Designing a minibinder for an Actinomycetospora DUF1990 protein

The target is a DUF1990 domain-containing protein from Actinomycetospora.

Target sequence: MRLGAHPDPAGALRTIAGFELNYDPADTEGRGWHHDRVRHLLGDEEPGEPVPDGPFAIACGLVHDYEFAEPKIMHAYFHHDAELVGRNMLLEGRFAILRFPMGVRVDAEVDEVRDRADGTRERTWGWSYRTLEHHLERGRLVYEVIKNLDTGRVEFVMTGVSSRARIPNPIVALGFGVFGRMTQTRFYRLAGRRLARLVAEIYAGAERPVPRRVGPGDVVVAPTD

Starting binder: SLTELIKAALRLQIKFVQDYKKEQKEDEEAQGKTYTIDFSNGGWSPEYNDALERKFRSLLRNV

Computed backbone of the complex, before any changes:
């Protein structure tokens, strides 16, 4: 836990690059594990492959850059030029003036066409990360942009599997016990709302936000606000 | 002073709960229309949120 802005994001990124996962990925079905799914409509396109500069394409770019996160509750620092898979991200949870730095690592990128049970097909692009040592939670979040190729519907889906990590600071442990799940569910809600708003605005001609450079090299912070 | 710091912290917590309650109500109105939310284990009901807000307001009055 820290007060105020992060003084050295590049140093923190180097530190978490040496971290391991804080959980066993094969062991996420026990007590205390939350399984969350949030789906949000982003808009519609003509059926078929994603439309250039359409809602699907706009959403994928925003999701790649972590621009969907609500600025008042979450920021992320990362190397913008890094390959997506293996990218370390220093998440910074925000609660008023308090800051909670938490490391994650991107473990997968998905780009595929899937068959639906109703006989339609969907194009999915997305990525996921897993939590690292000293994170307040343990688990995995999956971010996906989905276009139904037969109806043209474009959606954003977040799927989370998470549990509370061991929190050695007793003040932080108590605060997380009271507000942690509320803050976690708020993250999903506001992310979906923000992405849908940004997609609509950009599709209507607004300027696309890009992560802001914060110091030497390619270290950036997102979301833009 | 310590008293003013405690009051400021409590006011921020009350605002957090109020914002959360508003957002949750908006979700309930929008569920199944523009978005779908499925959180396992629930654990945060309108009654829980109301009780939490009442508790913080009571603590603020007694600082």
């Amino acid at each position: 836990m820290r007060l105020g802005a992060h003084p050295d994001p590049a140093g923190a990124l180097r530190t978490i690059a040496g971290f391991e996962l804080n959980y066993d990925p094969a062991d996420t079905e026990g007590r205390g594990w939350h399984h969350d799914r949030v789906r949000h409509l982003l808009g519609d396109e003509e059926p078929g492959e994603p439309v250039p500069d359409g809602p699907f394409a706009i959403a994928c770019g925003l999701v790649h850059d972590y621009e969907f996160a609500e600025p008042k509750i979450m920021h992320a620092y990362f190397h913008h030029d890094a390959e997506l898979v293996g990218r370390n991200m220093l998440l910074e949870g925000r609660f008023a003036i308090l800051r909670f730095p938490m490391g994650v690592r991107v473990d997968a990128e998905v780009d595929e066409v899937r068959d639906r049970a109703d006989g339609t097909r969907e194009r999915t692009w997305g990525w996921s990360y897993r939590t690292l040592e000293h994170h307040l939670e343990r688990g995995r979040l999956v971010y996906e942009v989905i276009k139904n190729l037969d109806t043209g519907r474009v959606e954003f889906v977040m799927t989370g599997v998470s549990s509370r990590a061991r929190i050695p600071n007793p003040i932080v442990a108590l605060g997380f016990g009271v507000f942690g799940r509320m803050t976690q569910t708020r993250f999903y809600r506001l992310a979906g709302r923000r992405l849908a708003r940004l997609v609509a605005e950009i599709y209507a001609g607004a300027e696309r936000p890009v992560p802001r450079r914060v110091g030497p090299g390619d270290v950036v912070v997102a979301p833009t606000d | 002073s310590l008293t003013e710091l405690i009051k400021a912290a409590l006011r921020l917590q009350i605002k957090f709960v109020q914002d959360y309650k508003k957002e949750q109500k908006e979700d309930e109105e929008a569920q199944g229309k523009t978005y779908t939310i499925d959180f396992s284990n629930g654990g945060w009901s309108p009654e829980y949120n109301d009780a939490l807000e009442r508790k913080f307001r009571s603590l603020l009055r007694n600082v």

Every structure and outcome here is a computed prediction, not a measurement.

Problem. Each step mutates the template, the best binder so far. Binder L12 grazes target A96, while loop residue S40 hydrogen-bonds to target H35, D36 and R181. Would L12→V + S40→T be a gain or a loss for predicted binding?

Solution. Neither, so the template stays. V12 remains peripheral, and T40 keeps serine's bonds, probably because both offer a small hydroxyl side chain.

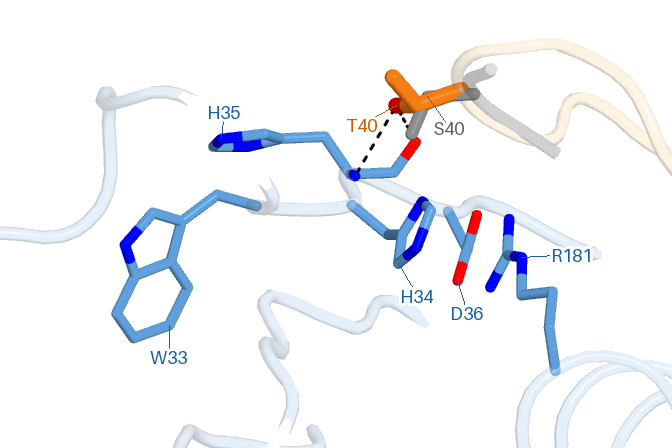
S40→T beside target H34, H35, D36 and R181, with the old side chain gray, the new one orange and target residues blue. Throughout, dashed lines are the polar contacts of just the one model drawn; the text follows the consensus of the predictions, so the two can differ.

Problem. Binder T36 pairs its backbone with target R39 and adds a side-chain hydrogen bond, while binder Y48 brushes target V178. What does T36→W + Y48→L do to the modelled interaction?

Solution. It loosens it, and both mutations are dropped. The variant cannot be placed reliably, so the cause is unclear.

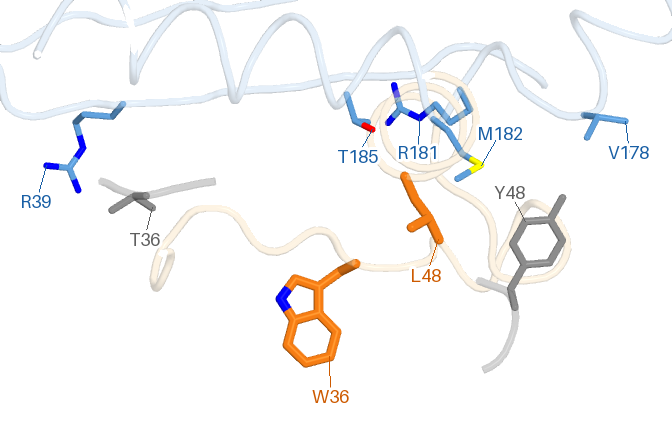
T36→W + Y48→L overlaid on the template's pose, near target R39 and V178.

Problem. In the binder's first helix, V17 skims target F179 and E26 forms a salt bridge with target R193. Consider V17→L + E26→D. Does it raise, lower or preserve predicted binding?

Solution. It preserves it, leaving the template unchanged. L17 reaches target F179 and M182, while the shorter D26 loses the bridge. The effects may cancel.

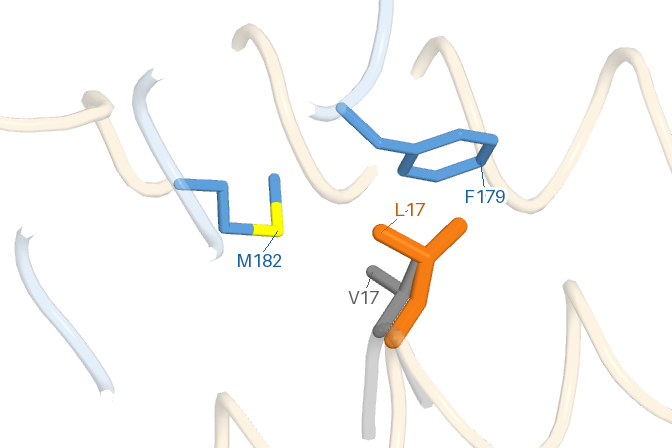
V17→L beside target F179 and M182.

Problem. Binder D27, in the same helix, forms salt bridges with target R189 and R193. How should D27→P rank against the template in predicted binding?

Solution. Below it, with no dependable bound structure. Proline removes the charge and probably disturbs the helix.

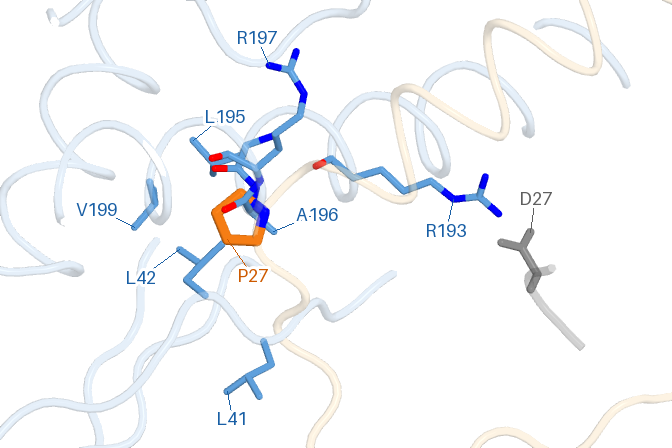
D27→P overlaid on the template's pose, near target L41, R193 and R197.

Problem. Binder loop residue W44 rests against target R181. Indicate whether W44→R raises, lowers or preserves predicted binding.

Solution. It preserves it, and the template stands. R44 lies against target R181 and M182, suggesting that its long hydrocarbon stem can substitute for the ring.

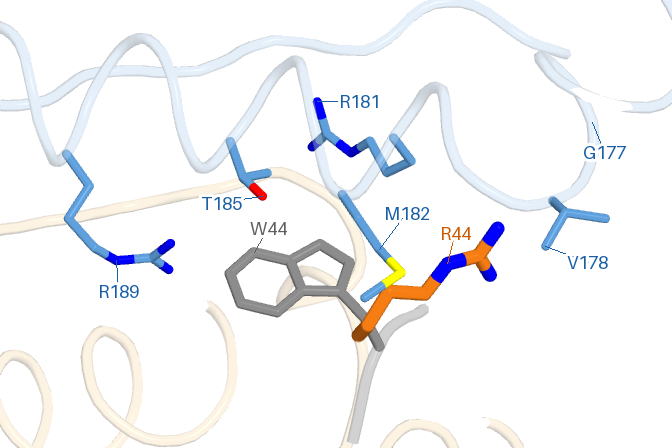
W44→R beside target R181 and M182.

Problem. Binder N41, in that loop, hydrogen-bonds to target H34. Would N41→Q be a gain or a loss for modelled binding?

Solution. Neither, so asparagine stays. Q41 only brushes target W33 and H34, implying that the lost bond contributes little.

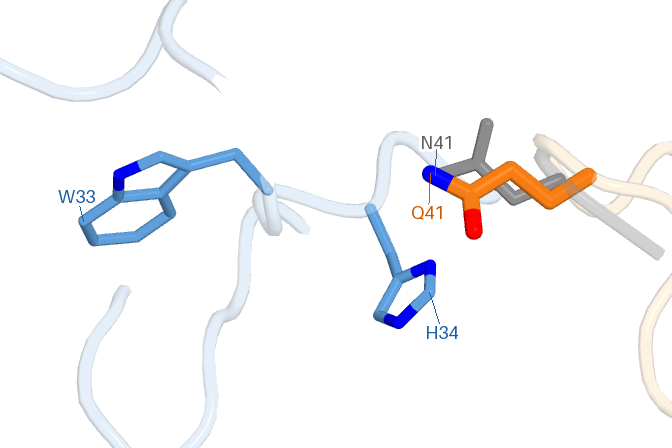
N41→Q beside target W33 and H34.

Problem. Binder strand residue T36 holds target R39 through both backbone and side chain. Say what T36→E does to the predicted interaction.

Solution. Nothing notable, and the template is kept. E36 retains the backbone pairing and forms a salt bridge with target R39, apparently an even trade for threonine's hydrogen bond.

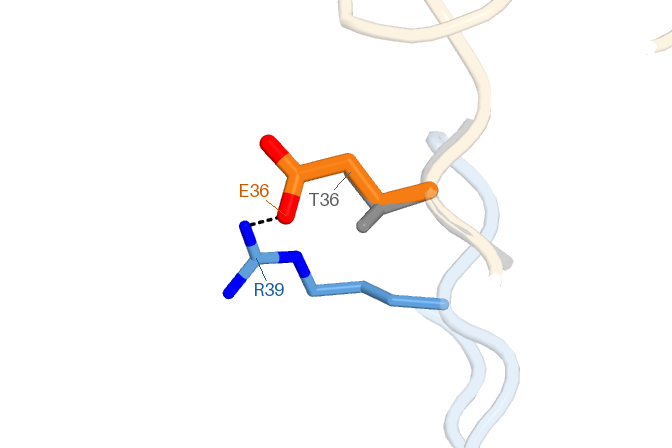
T36→E beside target R39.

Problem. Binder E23, in the first helix, forms salt bridges with target R186 and R189, while binder S40 hydrogen-bonds to target H35, D36 and R181. Does E23→D + S40→N raise, lower or preserve computed binding?

Solution. It lowers it, leaving no trustworthy placement. A shorter acid or a crowded loop could be responsible, but this step cannot separate them.

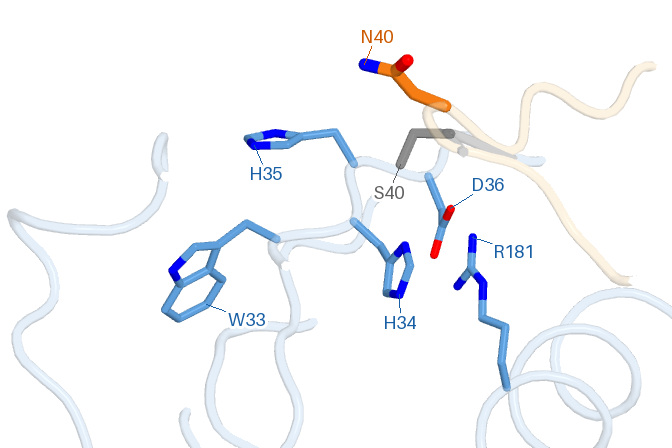
S40→N beside target H34, H35, D36 and R181.

Problem. Binder F16, in the first helix, nestles among target F95, F179, M182 and R186, while binder N41 bonds to target H34. Where should F16→L + N41→D rank in predicted binding?

Solution. Level with the template, which stays. L16 retains only target F95, while D41 gains a salt bridge to target R181. The new attraction may offset the lost packing.

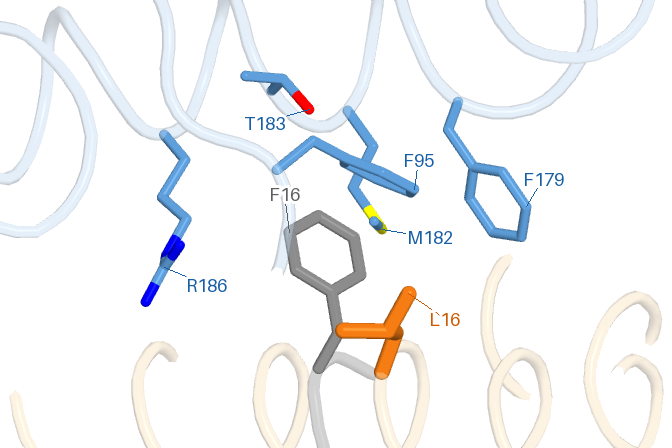
F16→L among target F95, F179, M182 and R186.

Problem. Binder strand residue Y35 leans on target H40 and hydrogen-bonds to target R193, and binder N41 still bonds to target H34. Indicate whether Y35→V + N41→D raises, lowers or preserves predicted binding.

Solution. It raises it greatly, and this variant becomes the template. V35 keeps target H40, while D41 bridges to target R181 despite the like charge of target D36 nearby. Binder Q24 and I37 now meet target R189. Valine's preference for strands and the new bridge may both help, but neither mutation is tested alone.

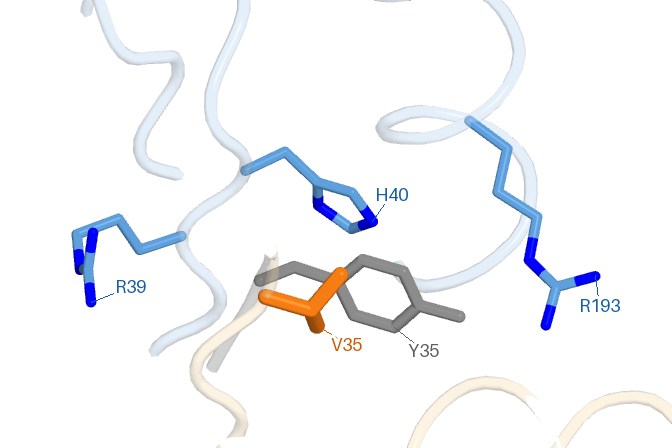
Y35→V beside target R39, H40 and R193.

Problem. Binder strand residue F39 sits between target strand residues D36 and V38 and target helix residues T185 and Y188. Would F39→L be a gain or a loss for predicted binding?

Solution. A loss. L39 keeps the other partners but misses target V38, suggesting that the larger ring is needed to span this groove.

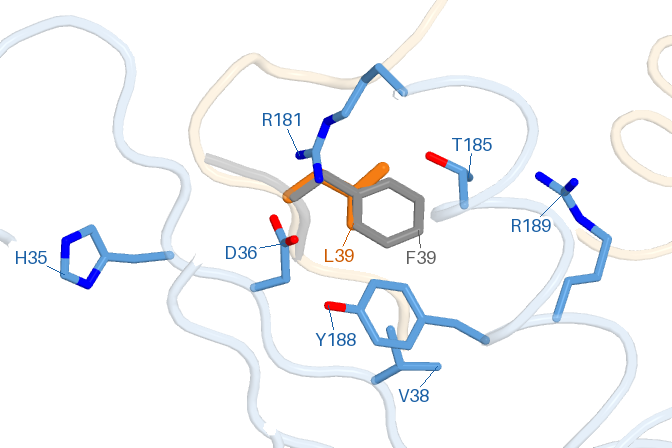
F39→L among target D36, V38, T185 and Y188.

Problem. Binder Y20, in the first helix, lies across target M182 and R186 and hydrogen-bonds to target T185. Say what Y20→D does to the modelled interaction.

Solution. It loosens it severely. D20 gains a salt bridge to target R189 but loses target T185 and R186. Charge apparently cannot replace the ring's packing and the hydroxyl's reach.

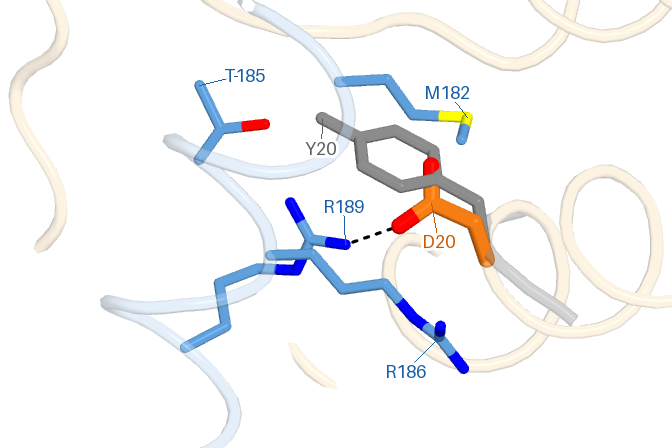
Y20→D beside target M182, T185, R186 and R189.

Problem. Binder L12 has no consistent target partner, while F56, in the binder's second helix, presses on target F179. Consider L12→H + F56→L. Does it raise, lower or preserve predicted binding?

Solution. It raises it, and both mutations join the template. H12 settles against target A96, and L56 keeps target F179. Binder F16 adds target T183, and binder K33's backbone bonds to target R153. A closer overall fit is plausible, though neither mutation can be credited separately.

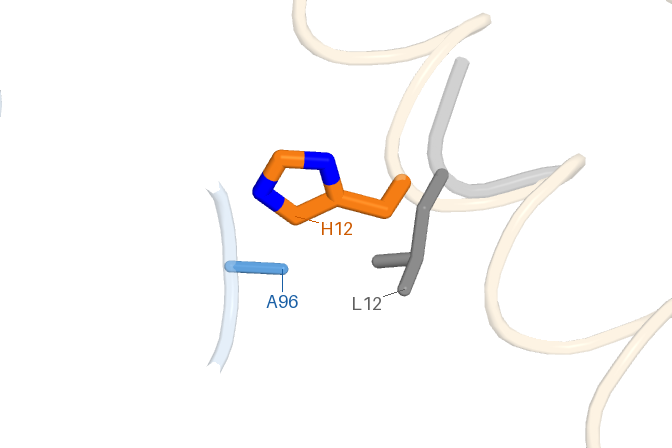
L12→H beside target A96.

Problem. Binder D38 pairs backbone to backbone with target R37, and binder L56 touches target F179. How should D38→I + L56→G rank against the template in computed binding?

Solution. Far below it. I38 maintains the pairing, but G56 loses its contact, and binder D41 and W44 lose their grip on target R181. Glycine may cost both packing and helix stability, though removing the acid could also matter.

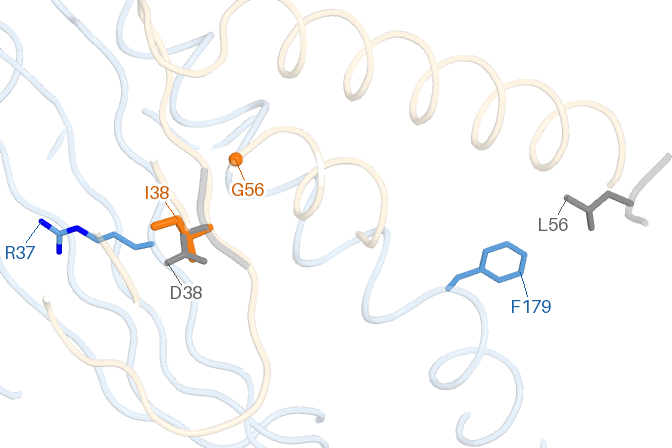
D38→I + L56→G beside target R37 and F179.

Problem. Binder Y20 engages target M182, T185 and R186, while binder D27 bridges to target R189 and R193. Indicate whether Y20→V + D27→Q raises, lowers or preserves predicted binding.

Solution. It lowers it. Both positions keep their packing partners, but V20 cannot hydrogen-bond to target T185, and neutral Q27 forms no salt bridges. Either loss could explain the decline.

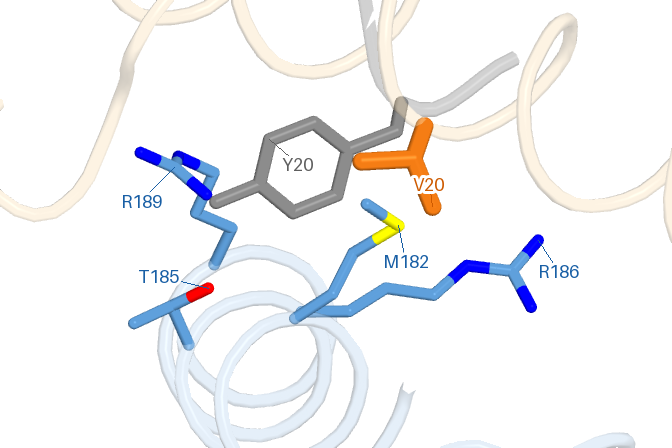
Y20→V beside target M182, T185 and R186.

Problem. Binder Y20 still meets target M182, T185 and R186, and binder L56 covers target F179. Would Y20→W + L56→E be a gain or a loss for predicted binding?

Solution. A large loss. W20 keeps tyrosine's partners and adds a bond to the backbone of target M182, whereas E56 makes no lasting contact. Charge at a hydrophobic site is the likelier cause, although tryptophan's bulk cannot be excluded.

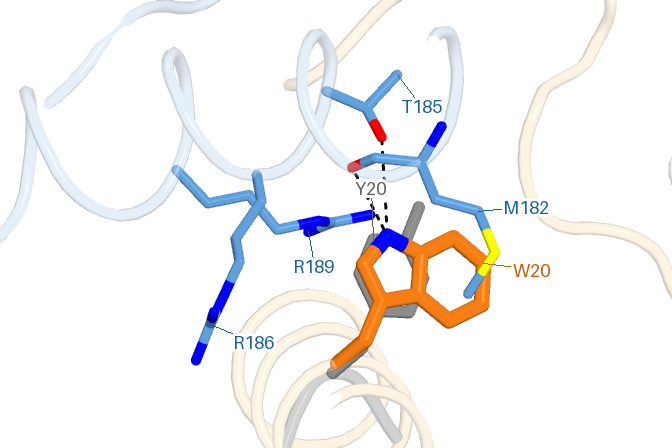
Y20→W beside target M182, T185 and R186.

Problem. Binder E23 bridges to target R186 and lies along target L190 and R193, while binder D27 bridges to target R189 and R193. Say what E23→D + D27→E does to the modelled interaction.

Solution. It loosens it sharply. D23 bridges to target R186 and R193 but loses glutamate's packing, and E27 gives up target R193. Since the charges are unchanged, side-chain length appears to matter at one or both positions.

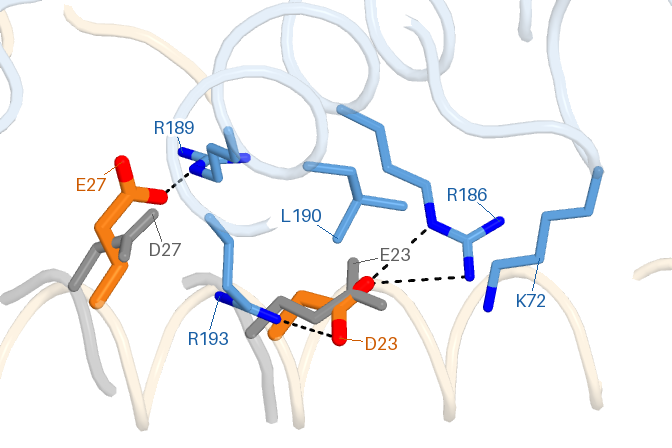
E23→D + D27→E beside target R186, R189, L190 and R193.

Problem. Binder W44 now rests against target R181 and M182. Does W44→F raise, lower or preserve predicted binding?

Solution. It raises it, and the mutation is kept. F44 touches the same residues, so the contacts do not explain the gain.

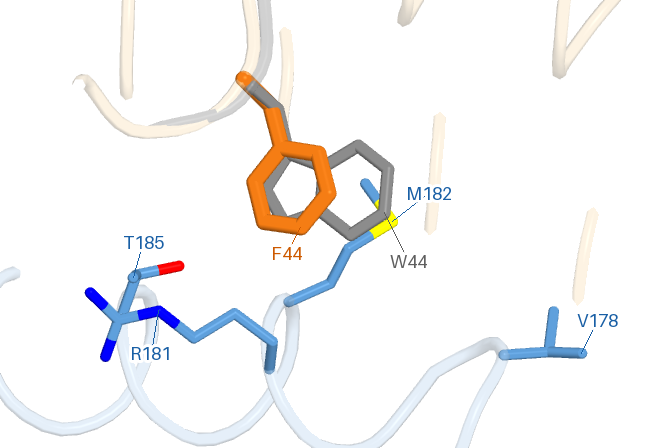
W44→F beside target R181 and M182.

The best design overall carries L12→H + Y35→V + N41→D + W44→F + F56→L and is predicted to bind far better than the start.

Its sequence: SLTELIKAALRHQIKFVQDYKKEQKEDEEAQGKTVTIDFSDGGFSPEYNDALERKLRSLLRNV

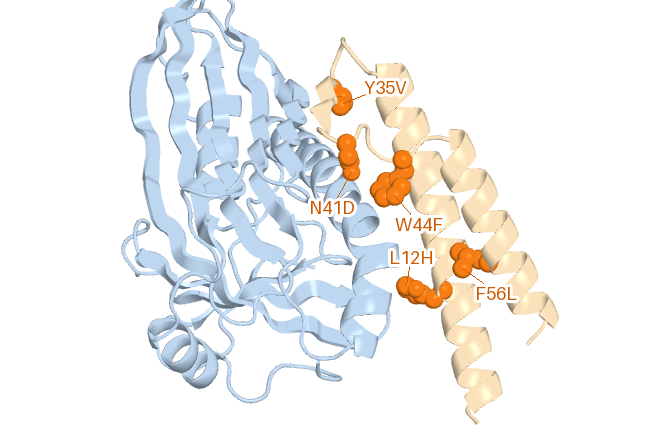
The final complex, with the target pale blue, the binder pale orange and side chains that differ from the start as orange spheres.

The predictions favor a binder that pairs a strand with the target's H35 to L41 stretch and lays a helix along the target's arginine-rich helix. In and beside the binder's strand, they favor a groove-filling aromatic at 39 and a small hydroxyl residue at 40, with V35 and D41 as a combination. On the binder's first helix, they favor tyrosine at 20 for packing and hydrogen bonding, and the acids E23 and D27 facing target R186, R189 and R193. Phenylalanine ranks best of the residues tried at binder position 44, and H12 does well together with a hydrophobic L56 against target F179.

In the binder, the predictions argue against leucine at 39, aspartate at 20 and proline at 27. On the evidence of paired mutations only, they also discourage glycine or glutamate at 56 and swapping the acids at 23 and 27. Despite the target's many arginines, an extra salt bridge is not by itself expected to improve binding, especially when it costs packing.